Substitutions in an antibody Fv against a Cro/Cl family transcriptional regulator

The target is a Cro/Cl family transcriptional regulator from Enterobacteriaceae: MNQITLKEYVKEHGQVRAGAALGVTQIAISKALRAGREIFVVISEEGTVSAFENKAFPSKRRSDETRA

The starting Fv, with heavy (HC) and light (LC) chains each numbered sequentially: VH: QVQLQQSGPRLVRPSQTLSLTCAISGDSINSRYVLWSWIRQSPSRGLEWLGRTPDFGFDDNDYAVSVKSRITVNPDTSRNQFTLQLNSVTPEDTALYYCARLKDDDSGIRFDYWGQGTLVTVSS VL: QSALTQPASVSGSPGQSITISCTGTSSDIGGHDNVSWYQQHPDKAPKVLLYDVSKRASGVSSRFSGSKSGNTASLTISGLQAEDQADYHCSSDTDDDETVFGGGTKLTVL

A model of the two together, with the target as the first chain:
Amino acid sequence: MNQITLKEYVKEHGQVRAGAALGVTQIAISKALRAGREIFVVISEEGTVSAFENKAFPSKRRSDETRA
Amino acid sequence: QVQLQQSGPRLVRPSQTLSLTCAISGDSINSRYVLWSWIRQSPSRGLEWLGRTPDFGFDDNDYAVSVKSRITVNPDTSRNQFTLQLNSVTPEDTALYYCARLKDDDSGIRFDYWGQGTLVTVSS
Amino acid sequence: QSALTQPASVSGSPGQSITISCTGTSSDIGGHDNVSWYQQHPDKAPKVLLYDVSKRASGVSSRFSGSKSGNTASLTISGLQAEDQADYHCSSDTDDDETVFGGGTKLTVL
Repeated sequence: MNQITLKEYVKEHGQVRAGAALGVTQIAISKALRAGREIFVVISEEGTVSAFENKAFPSKRRSDETRA
Repeated sequence: QVQLQQSGPRLVRPSQTLSLTCAISGDSINSRYVLWSWIRQSPSRGLEWLGRTPDFGFDDNDYAVSVKSRITVNPDTSRNQFTLQLNSVTPEDTALYYCARLKDDDSGIRFDYWGQGTLVTVSS
Repeated sequence: QSALTQPASVSGSPGQSITISCTGTSSDIGGHDNVSWYQQHPDKAPKVLLYDVSKRASGVSSRFSGSKSGNTASLTISGLQAEDQADYHCSSDTDDDETVFGGGTKLTVL
């Protein structure tokens, strides 16, 4: 089981292929990276790609970029 | 064949809410790798992107900064359609409104299907 | 005011080649490879011609080609035909997760 950051995964594969692997648009991938979201990509031994996000505990309101 | 059919009133008074609907046939509002969008066209500003539905599995819309405080775009899964609501309209919002499908897949990113257009006049 | 700059009009004779420019900034065309071009005949919705700078949409003639250098994208139409008379719009994504369009170019075939 391999785990890397979304940023590293996108650097290797590009945003379009990352979107395809995770079942979302390239636009969604770009948006997540620009927001600095802490997302990790997990690659199974079978090559299945999934992801998860680390979030602060206790939970905070939206990030500083969304405080406007 | 994907078809986008628009409906909604063509005359809206200033300060009211402009509401339009785009019905989808030949595709699903829940399809992956698409975002459902509203674009308007006027002689003075040309084509102007307004906003789109959230990506599959996400909650956040994207809206143009020029209208972000007044716009809502909502999917309606039960009717296979999506809507535009633009609050507090002024004559500056008079335009030809289009819905469009933004395809974002391995081939690339493009608006590949457009509705027929709805000319909305904002006037007293 | 359009985010991307296009000439207001261009003209050409049947059989000639013409080029329509679309200029933005490093925050849109310069930094994004998803420039698209749309053809719009009078009273019709836009129709995608090119996307991702140079890819032709299904059914689009090879007379249409696209390129990009720096902050400027170009649509070239070779072998100009009467039915090419239309408005042409460019678009790009931006660093702010928006889509922006050019002001449009009216092509007249003389």

All structures and binding effects described here are computed, not measured.

1. The first variant has isoleucine in place of HC Arg32, valine in place of HC Asp104 and asparagine in place of LC Gly31. Arg32 (CDR-H1) hydrogen-bonds to the backbone of target Gly23, and Asp104 (CDR-H3) to that of target Gln26 and Ile27, while Gly31 makes no lasting contact. The variant ranks lower than the start and cannot be placed reliably on the target. Neither isoleucine nor valine can form side-chain hydrogen bonds, a plausible cause.

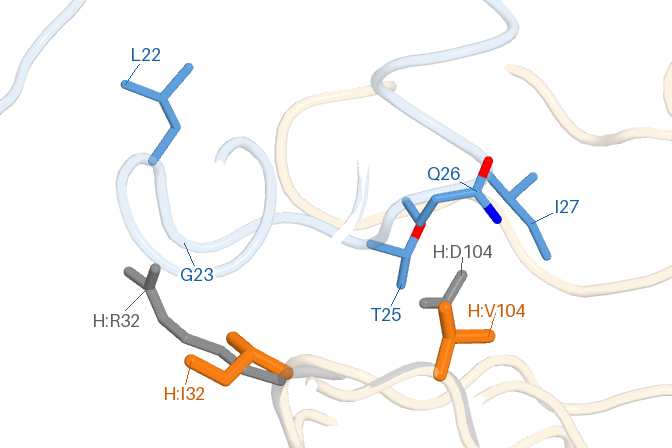
Valine in place of HC Asp104 and isoleucine in place of HC Arg32, overlaid on the earlier pose, with old side chains gray, new ones orange and target residues, including Gly23, Gln26 and Ile27, blue. These views use one predicted model apiece and draw its polar contacts as dashes; the description keeps to bonds found in a majority of the models.

2. Valine goes in place of HC Ile109 (CDR-H3), which rests against target Gln26, and tryptophan in place of LC Asp97 (CDR-L3), which touches target Lys31. Predicted binding is essentially unchanged, so the start remains the running best. The indole spreads across target Ile27, Ser30, Lys31 and Arg34 and hydrogen-bonds to Ser30. However, valine hardly reaches Gln26 and several HC contacts with Ile27 disappear, so gains and losses may cancel.

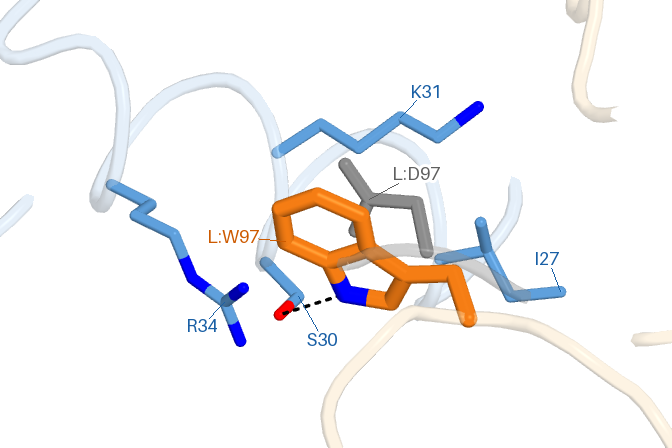
Tryptophan in place of LC Asp97, with target Ile27, Ser30, Lys31 and Arg34.

3. The only substitution is glutamate in place of HC Asp106, a CDR-H3 residue that grazes target Val16 and Ala20. Predicted binding is improved, and this becomes the running best. Glu106 now lies against Val16, probably because the extra methylene reaches that helix while keeping the same charge.

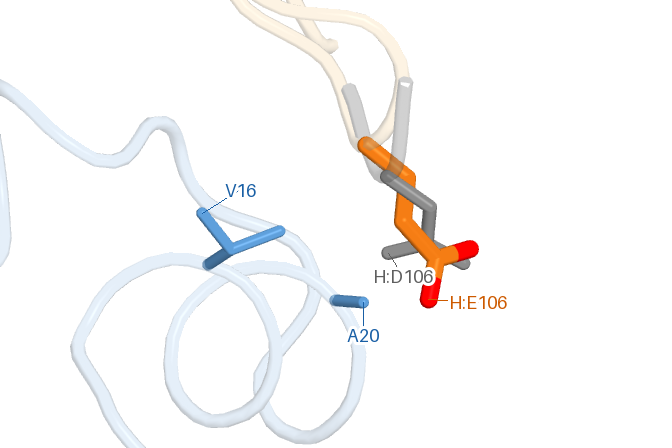
Glutamate in place of HC Asp106, with target Val16 and Ala20.

4. Isoleucine in place of HC Arg32 is paired with asparagine in place of HC Tyr33. The arginine bonds to the backbone of target Gly23, and the tyrosine covers target Gly23 and Val24. The pair is disfavored by the calculation, with no dependable bound structure. Removing both a hydrogen bond and a broad ring likely loosens CDR-H1 from this target loop.

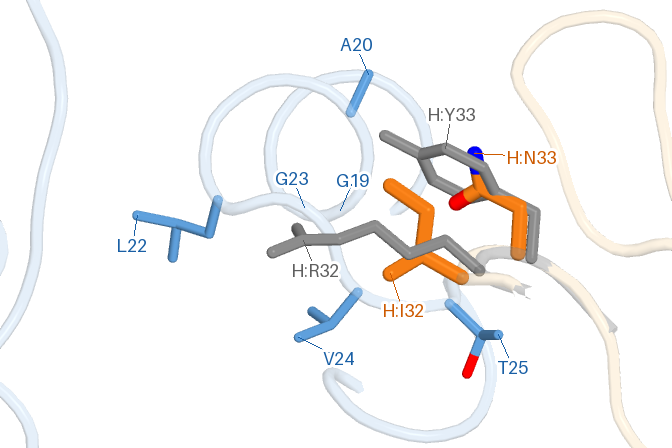
Asparagine in place of HC Tyr33 and isoleucine in place of HC Arg32, near target Gly23 and Val24.

5. This variant puts lysine in place of HC Arg52 (CDR-H2), which contacts target Ile27, and tryptophan in place of LC Asp97. In the running best, Asp97 touches target Lys31, hydrogen-bonds to Ser30 and forms a salt bridge with Arg34. The variant is predicted to bind worse, and its placement is uncertain. Because variant 2 tolerates the tryptophan, suspicion falls on losing arginine's flat guanidinium, although the backgrounds differ.

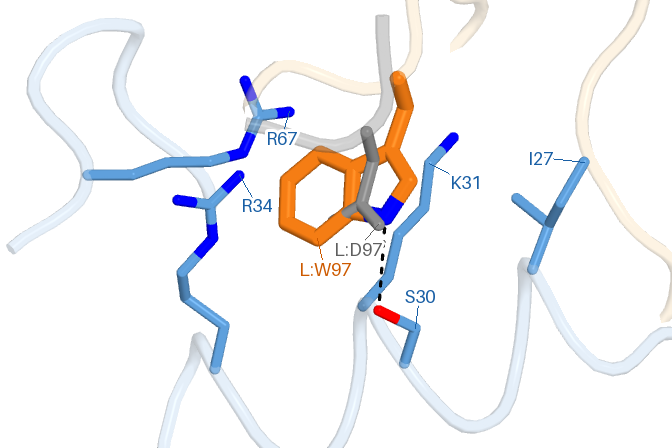
Tryptophan in place of LC Asp97, beside target Ser30, Lys31 and Arg34.

6. Glutamine goes in place of HC Gly108, which skims target Gln26, and arginine in place of LC Asp96, which forms a salt bridge with target Arg34. Predicted binding is reduced, and the new contacts are unresolved. Arginine may repel Arg34, or CDR-H3 may need glycine's flexibility.

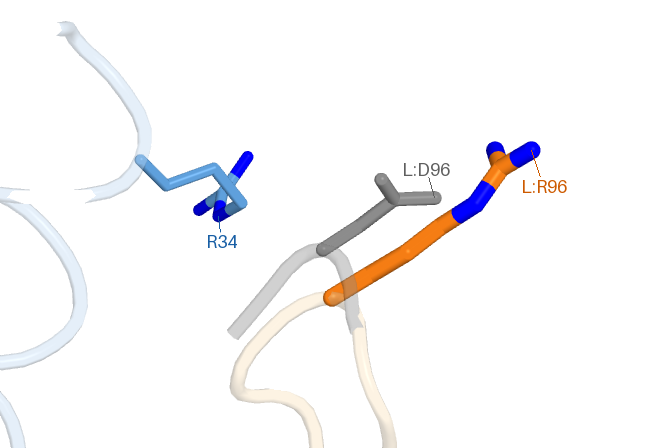
Arginine in place of LC Asp96, with target Arg34.

7. Next is lysine in place of HC Asp55 (CDR-H2), which hydrogen-bonds to target Thr25, touches Ala28 and pairs with the charge of Lys31. It ranks far lower, with no trustworthy model of the complex. Lysine cannot accept a hydrogen bond through its side chain and brings positive charge toward Lys31, which likely explains the large effect.

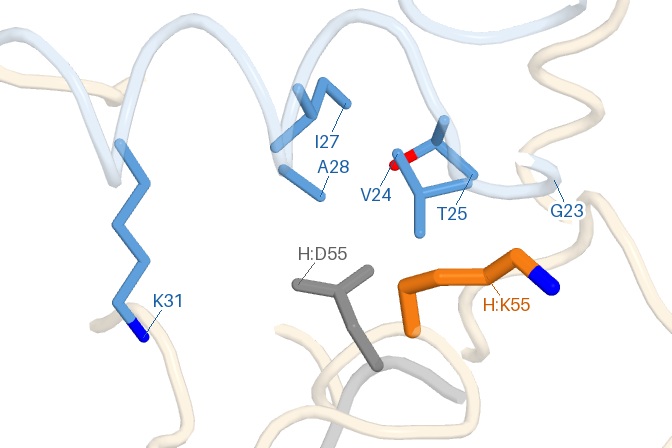
Lysine in place of HC Asp55, with target Thr25, Ala28 and Lys31.

8. Phenylalanine in place of HC Arg52 comes with tyrosine in place of LC Asp95. Arg52 leans on target Ile27, and Asp95 just brushes target Arg34. The combination is strongly disfavored by the calculation, and no clear binding mode emerges. The rigid rings may fit poorly, but the old contacts alone do not explain so large a drop.

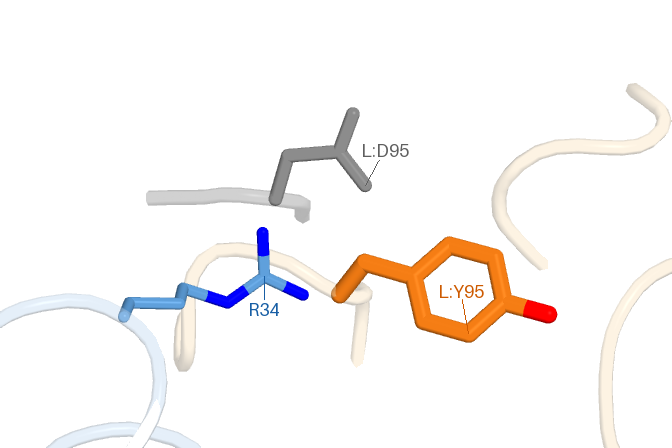
Tyrosine in place of LC Asp95, with target Arg34.

9. This variant has phenylalanine in place of HC Tyr33, tyrosine in place of HC Phe58 (CDR-H2) and serine in place of LC Asp96. On the target, Tyr33 covers Gly23 and Val24, Phe58 meets Ala28, and Asp96 forms a salt bridge with Arg34. It ranks higher, and all three substitutions carry forward. Phe33 adds target Ala20, and HC Leu35 gains target Thr25. Yet Tyr58 only grazes target Val24 and Arg37, Ser96 has no stable partner, and LC Asp97 loses its bond to target Ser30. Closer CDR-H1 packing might outweigh these losses, but no single substitution can be credited.

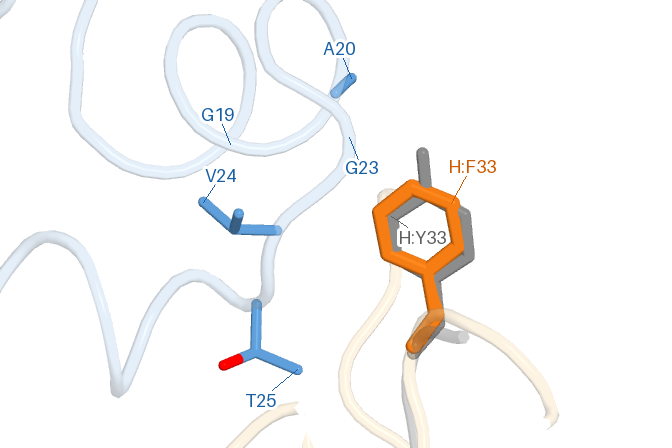
Phenylalanine in place of HC Tyr33, with target Ala20, Gly23 and Val24.

10. Arginine goes in place of HC Tyr58, in light contact with target Val24 and Arg37, and aspartate in place of HC Glu106, which lies against target Val16 and Ala20. Predicted binding is greatly reduced, and the docking is unreliable. Shortening residue 106 reverses the favorable change of variant 3, and an arginine near Arg37 may add repulsion.

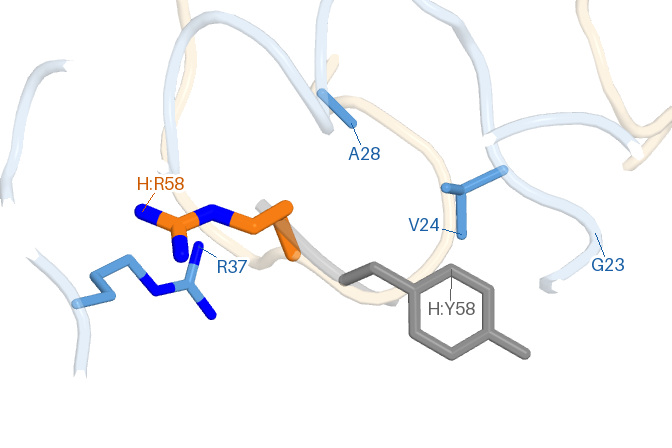
Arginine in place of HC Tyr58, overlaid on the earlier pose near target Val24, Ala28 and Arg37.

11. Here tyrosine stands in place of HC Phe33, with arginine in place of both HC Asp59 (CDR-H2) and LC Asp95. Phe33 contacts target Ala20, Gly23 and Val24, Asp59 forms a salt bridge with target Lys31, and the Asp95 backbone bonds to target Arg34. The variant is predicted to bind far worse and has no settled orientation. Two charge reversals facing basic residues seem a likelier cause than one added hydroxyl.

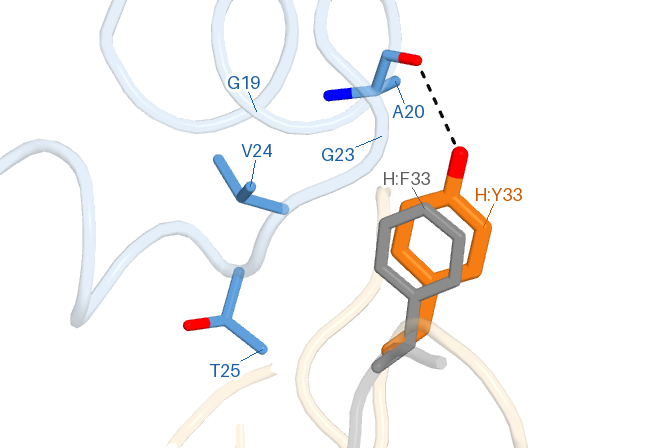
Tyrosine in place of HC Phe33, with target Ala20, Gly23 and Val24.

12. CDR-L3 receives glycine in place of both LC Thr94 and LC Asp95, and tyrosine in place of LC Asp97. All three meet target Arg34, by a faint touch, a backbone hydrogen bond and a salt bridge respectively, and Asp97 also touches target Lys31. The variant ranks far lower. Gly95 keeps the backbone bond and Tyr97 still meets Lys31, but the salt bridge is gone and the Fv shifts. HC Tyr58 gains hydrogen bonds to target Ala28 and Arg37, while HC Leu35 and Asp55 each lose a contact with target Thr25. A floppier, less acidic loop may be responsible.

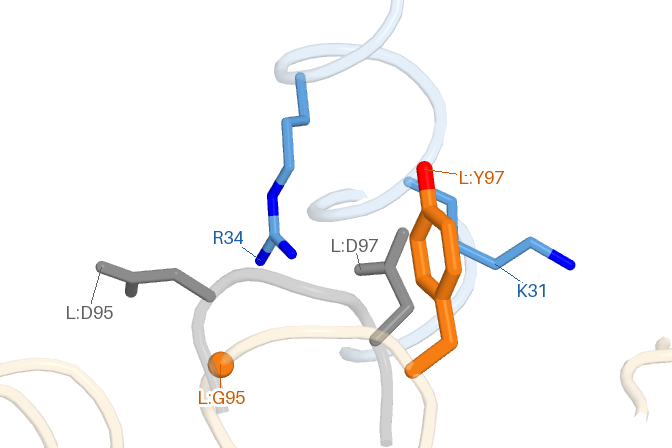
Tyrosine in place of LC Asp97 and glycine in place of LC Asp95, with target Lys31 and Arg34.

13. The substitutions are tyrosine in place of HC Asp60, tryptophan in place of HC Asp104 and aspartate in place of LC His32. The Asp60 backbone bonds to target Lys31, Asp104 nestles against target Thr25 and bonds to Gln26 and Ile27, and His32 has no persistent contact. Together they are predicted to diminish binding sharply, leaving the geometry uncertain. A bulky indole in the small polar site of Asp104 is the leading suspect.

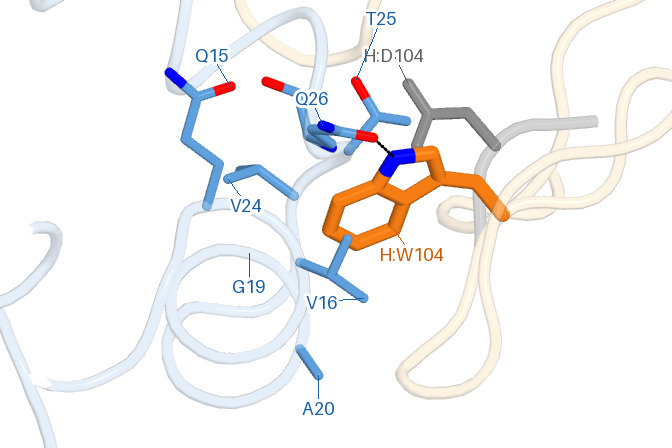
Tryptophan in place of HC Asp104, with target Val24, Thr25 and Gln26.

14. Phenylalanine goes in place of HC Tyr58, which grazes target Val24 and Arg37, and leucine in place of LC Asp93 (CDR-L3), which scarcely reaches target Ile27. The pair is favored by the calculation and becomes the running best. Phe58 settles against Val24 and bonds to Arg37 through its own backbone, while Leu93 presses on Ile27. The LC Ser96 backbone and LC Asp97 gain hydrogen bonds to target Arg34 and Ser30 respectively, though HC Asp104 loses its packing with Ile27. Both substitutions match nonpolar side chains to nonpolar target residues, so either could contribute.

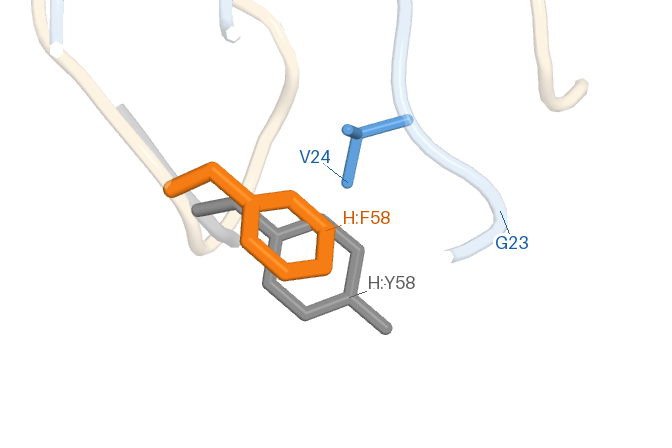
Phenylalanine in place of HC Tyr58, with target Gly23 and Val24.

15. Tyrosine in place of HC Phe33, which covers target Gly23 and Val24, now appears alone. Predicted binding is about the same, and the running best keeps phenylalanine. Tyrosine makes the same contacts, suggesting that the hydroxyl matters little and that variant 9 may owe its gain to its other substitutions.

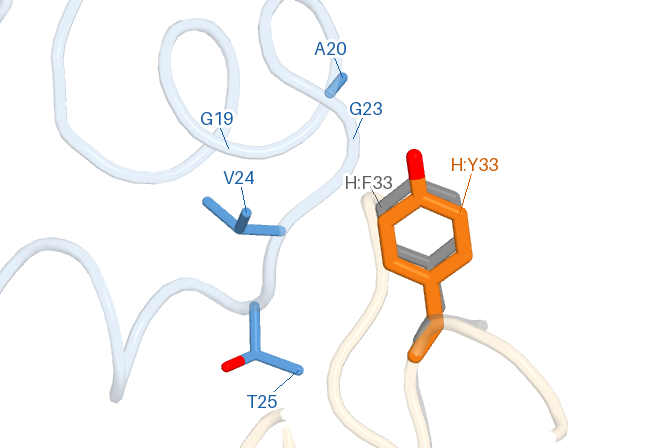
Tyrosine in place of HC Phe33, beside target Gly23 and Val24.

16. Isoleucine goes in place of HC Arg32, which bonds to the backbone of target Gly23, and arginine in place of HC Asp59, a salt-bridge partner of target Lys31. Predicted binding is much reduced, and the complex cannot be modelled with confidence. The likely cost is a lost hydrogen bond combined with an attraction turned into repulsion.

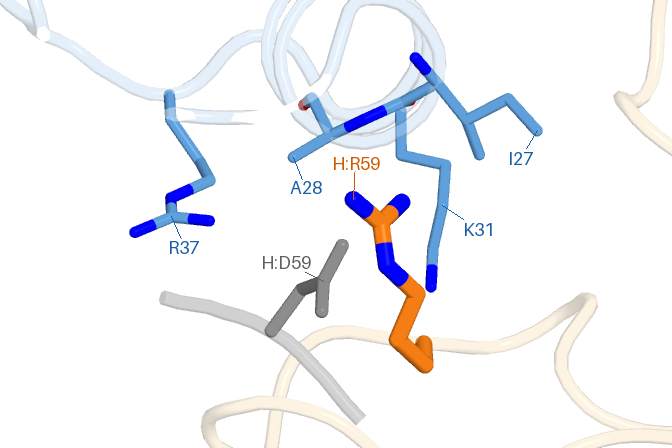
Arginine in place of HC Asp59, overlaid on the earlier pose near target Lys31 and Arg37.

17. This variant has isoleucine in place of HC Asp104, which touches target Thr25 and Gln26 and bonds to the backbone of Gln26 and Ile27. It ranks far lower. Isoleucine contacts Thr25 and Ile27 without those bonds, and HC Leu35 loses Ile27. New contacts elsewhere, such as HC Glu106 with target Val16, do not compensate. The aspartate probably caps exposed backbone NH groups at the start of the target helix, which valine and tryptophan cannot do either.

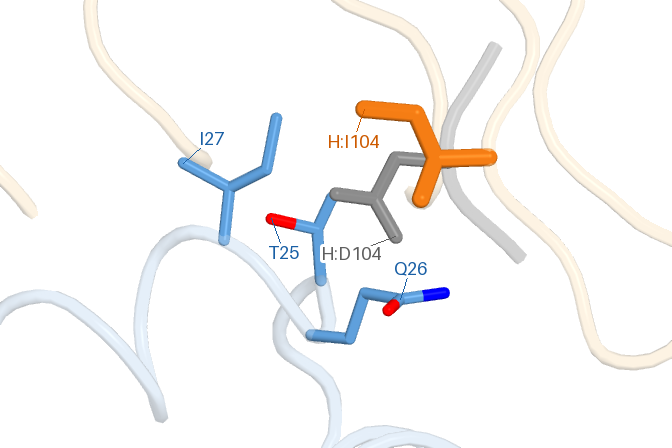
Isoleucine in place of HC Asp104, with target Thr25, Gln26 and Ile27.

The best design overall is variant 14, which differs from the start by HC Phe33, HC Glu106, LC Leu93 and LC Ser96. It is predicted to bind far better than the start, with moderate confidence in the modelled interface.

Its sequence: VH: QVQLQQSGPRLVRPSQTLSLTCAISGDSINSRFVLWSWIRQSPSRGLEWLGRTPDFGFDDNDYAVSVKSRITVNPDTSRNQFTLQLNSVTPEDTALYYCARLKDDESGIRFDYWGQGTLVTVSS VL: QSALTQPASVSGSPGQSITISCTGTSSDIGGHDNVSWYQQHPDKAPKVLLYDVSKRASGVSSRFSGSKSGNTASLTISGLQAEDQADYHCSSLTDSDETVFGGGTKLTVL

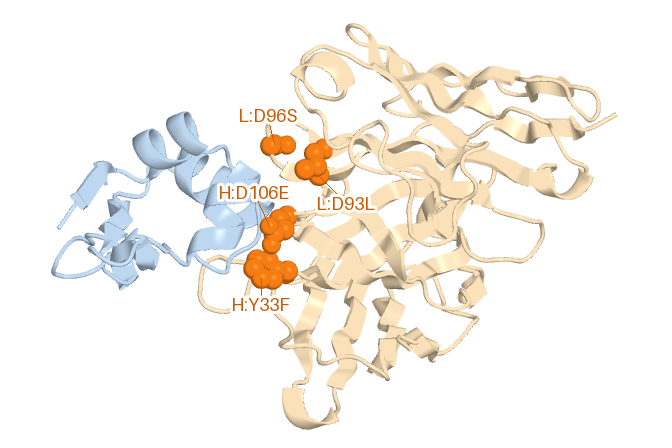
The final complex, with the target pale blue, the binder pale orange and side chains that differ from the start as orange spheres.

For this target, the predictions favor short acidic side chains at HC 104, for the backbone of target Gln26 and Ile27, and at HC 55, for target Thr25. Single substitutions support both, as well as the longer glutamate at HC 106 near target Val16 and Ala20.

The remaining preferences rest on combined substitutions and modelled contacts. HC Asp59, HC Asp62 and LC Asp97 complement the basic patch of target Lys31 and Arg34. Aromatic rings at HC 33 and 58 meet target Val24, with HC Arg32 bonding to the adjacent Gly23. HC Leu35, Arg52 and Ile109 join LC Leu93 around target Ile27. The predictions argue against adding positive charge near the target's basic residues, loosening CDR-L3 with glycines, or trading the hydrogen bonds of HC Asp104 for hydrophobic bulk.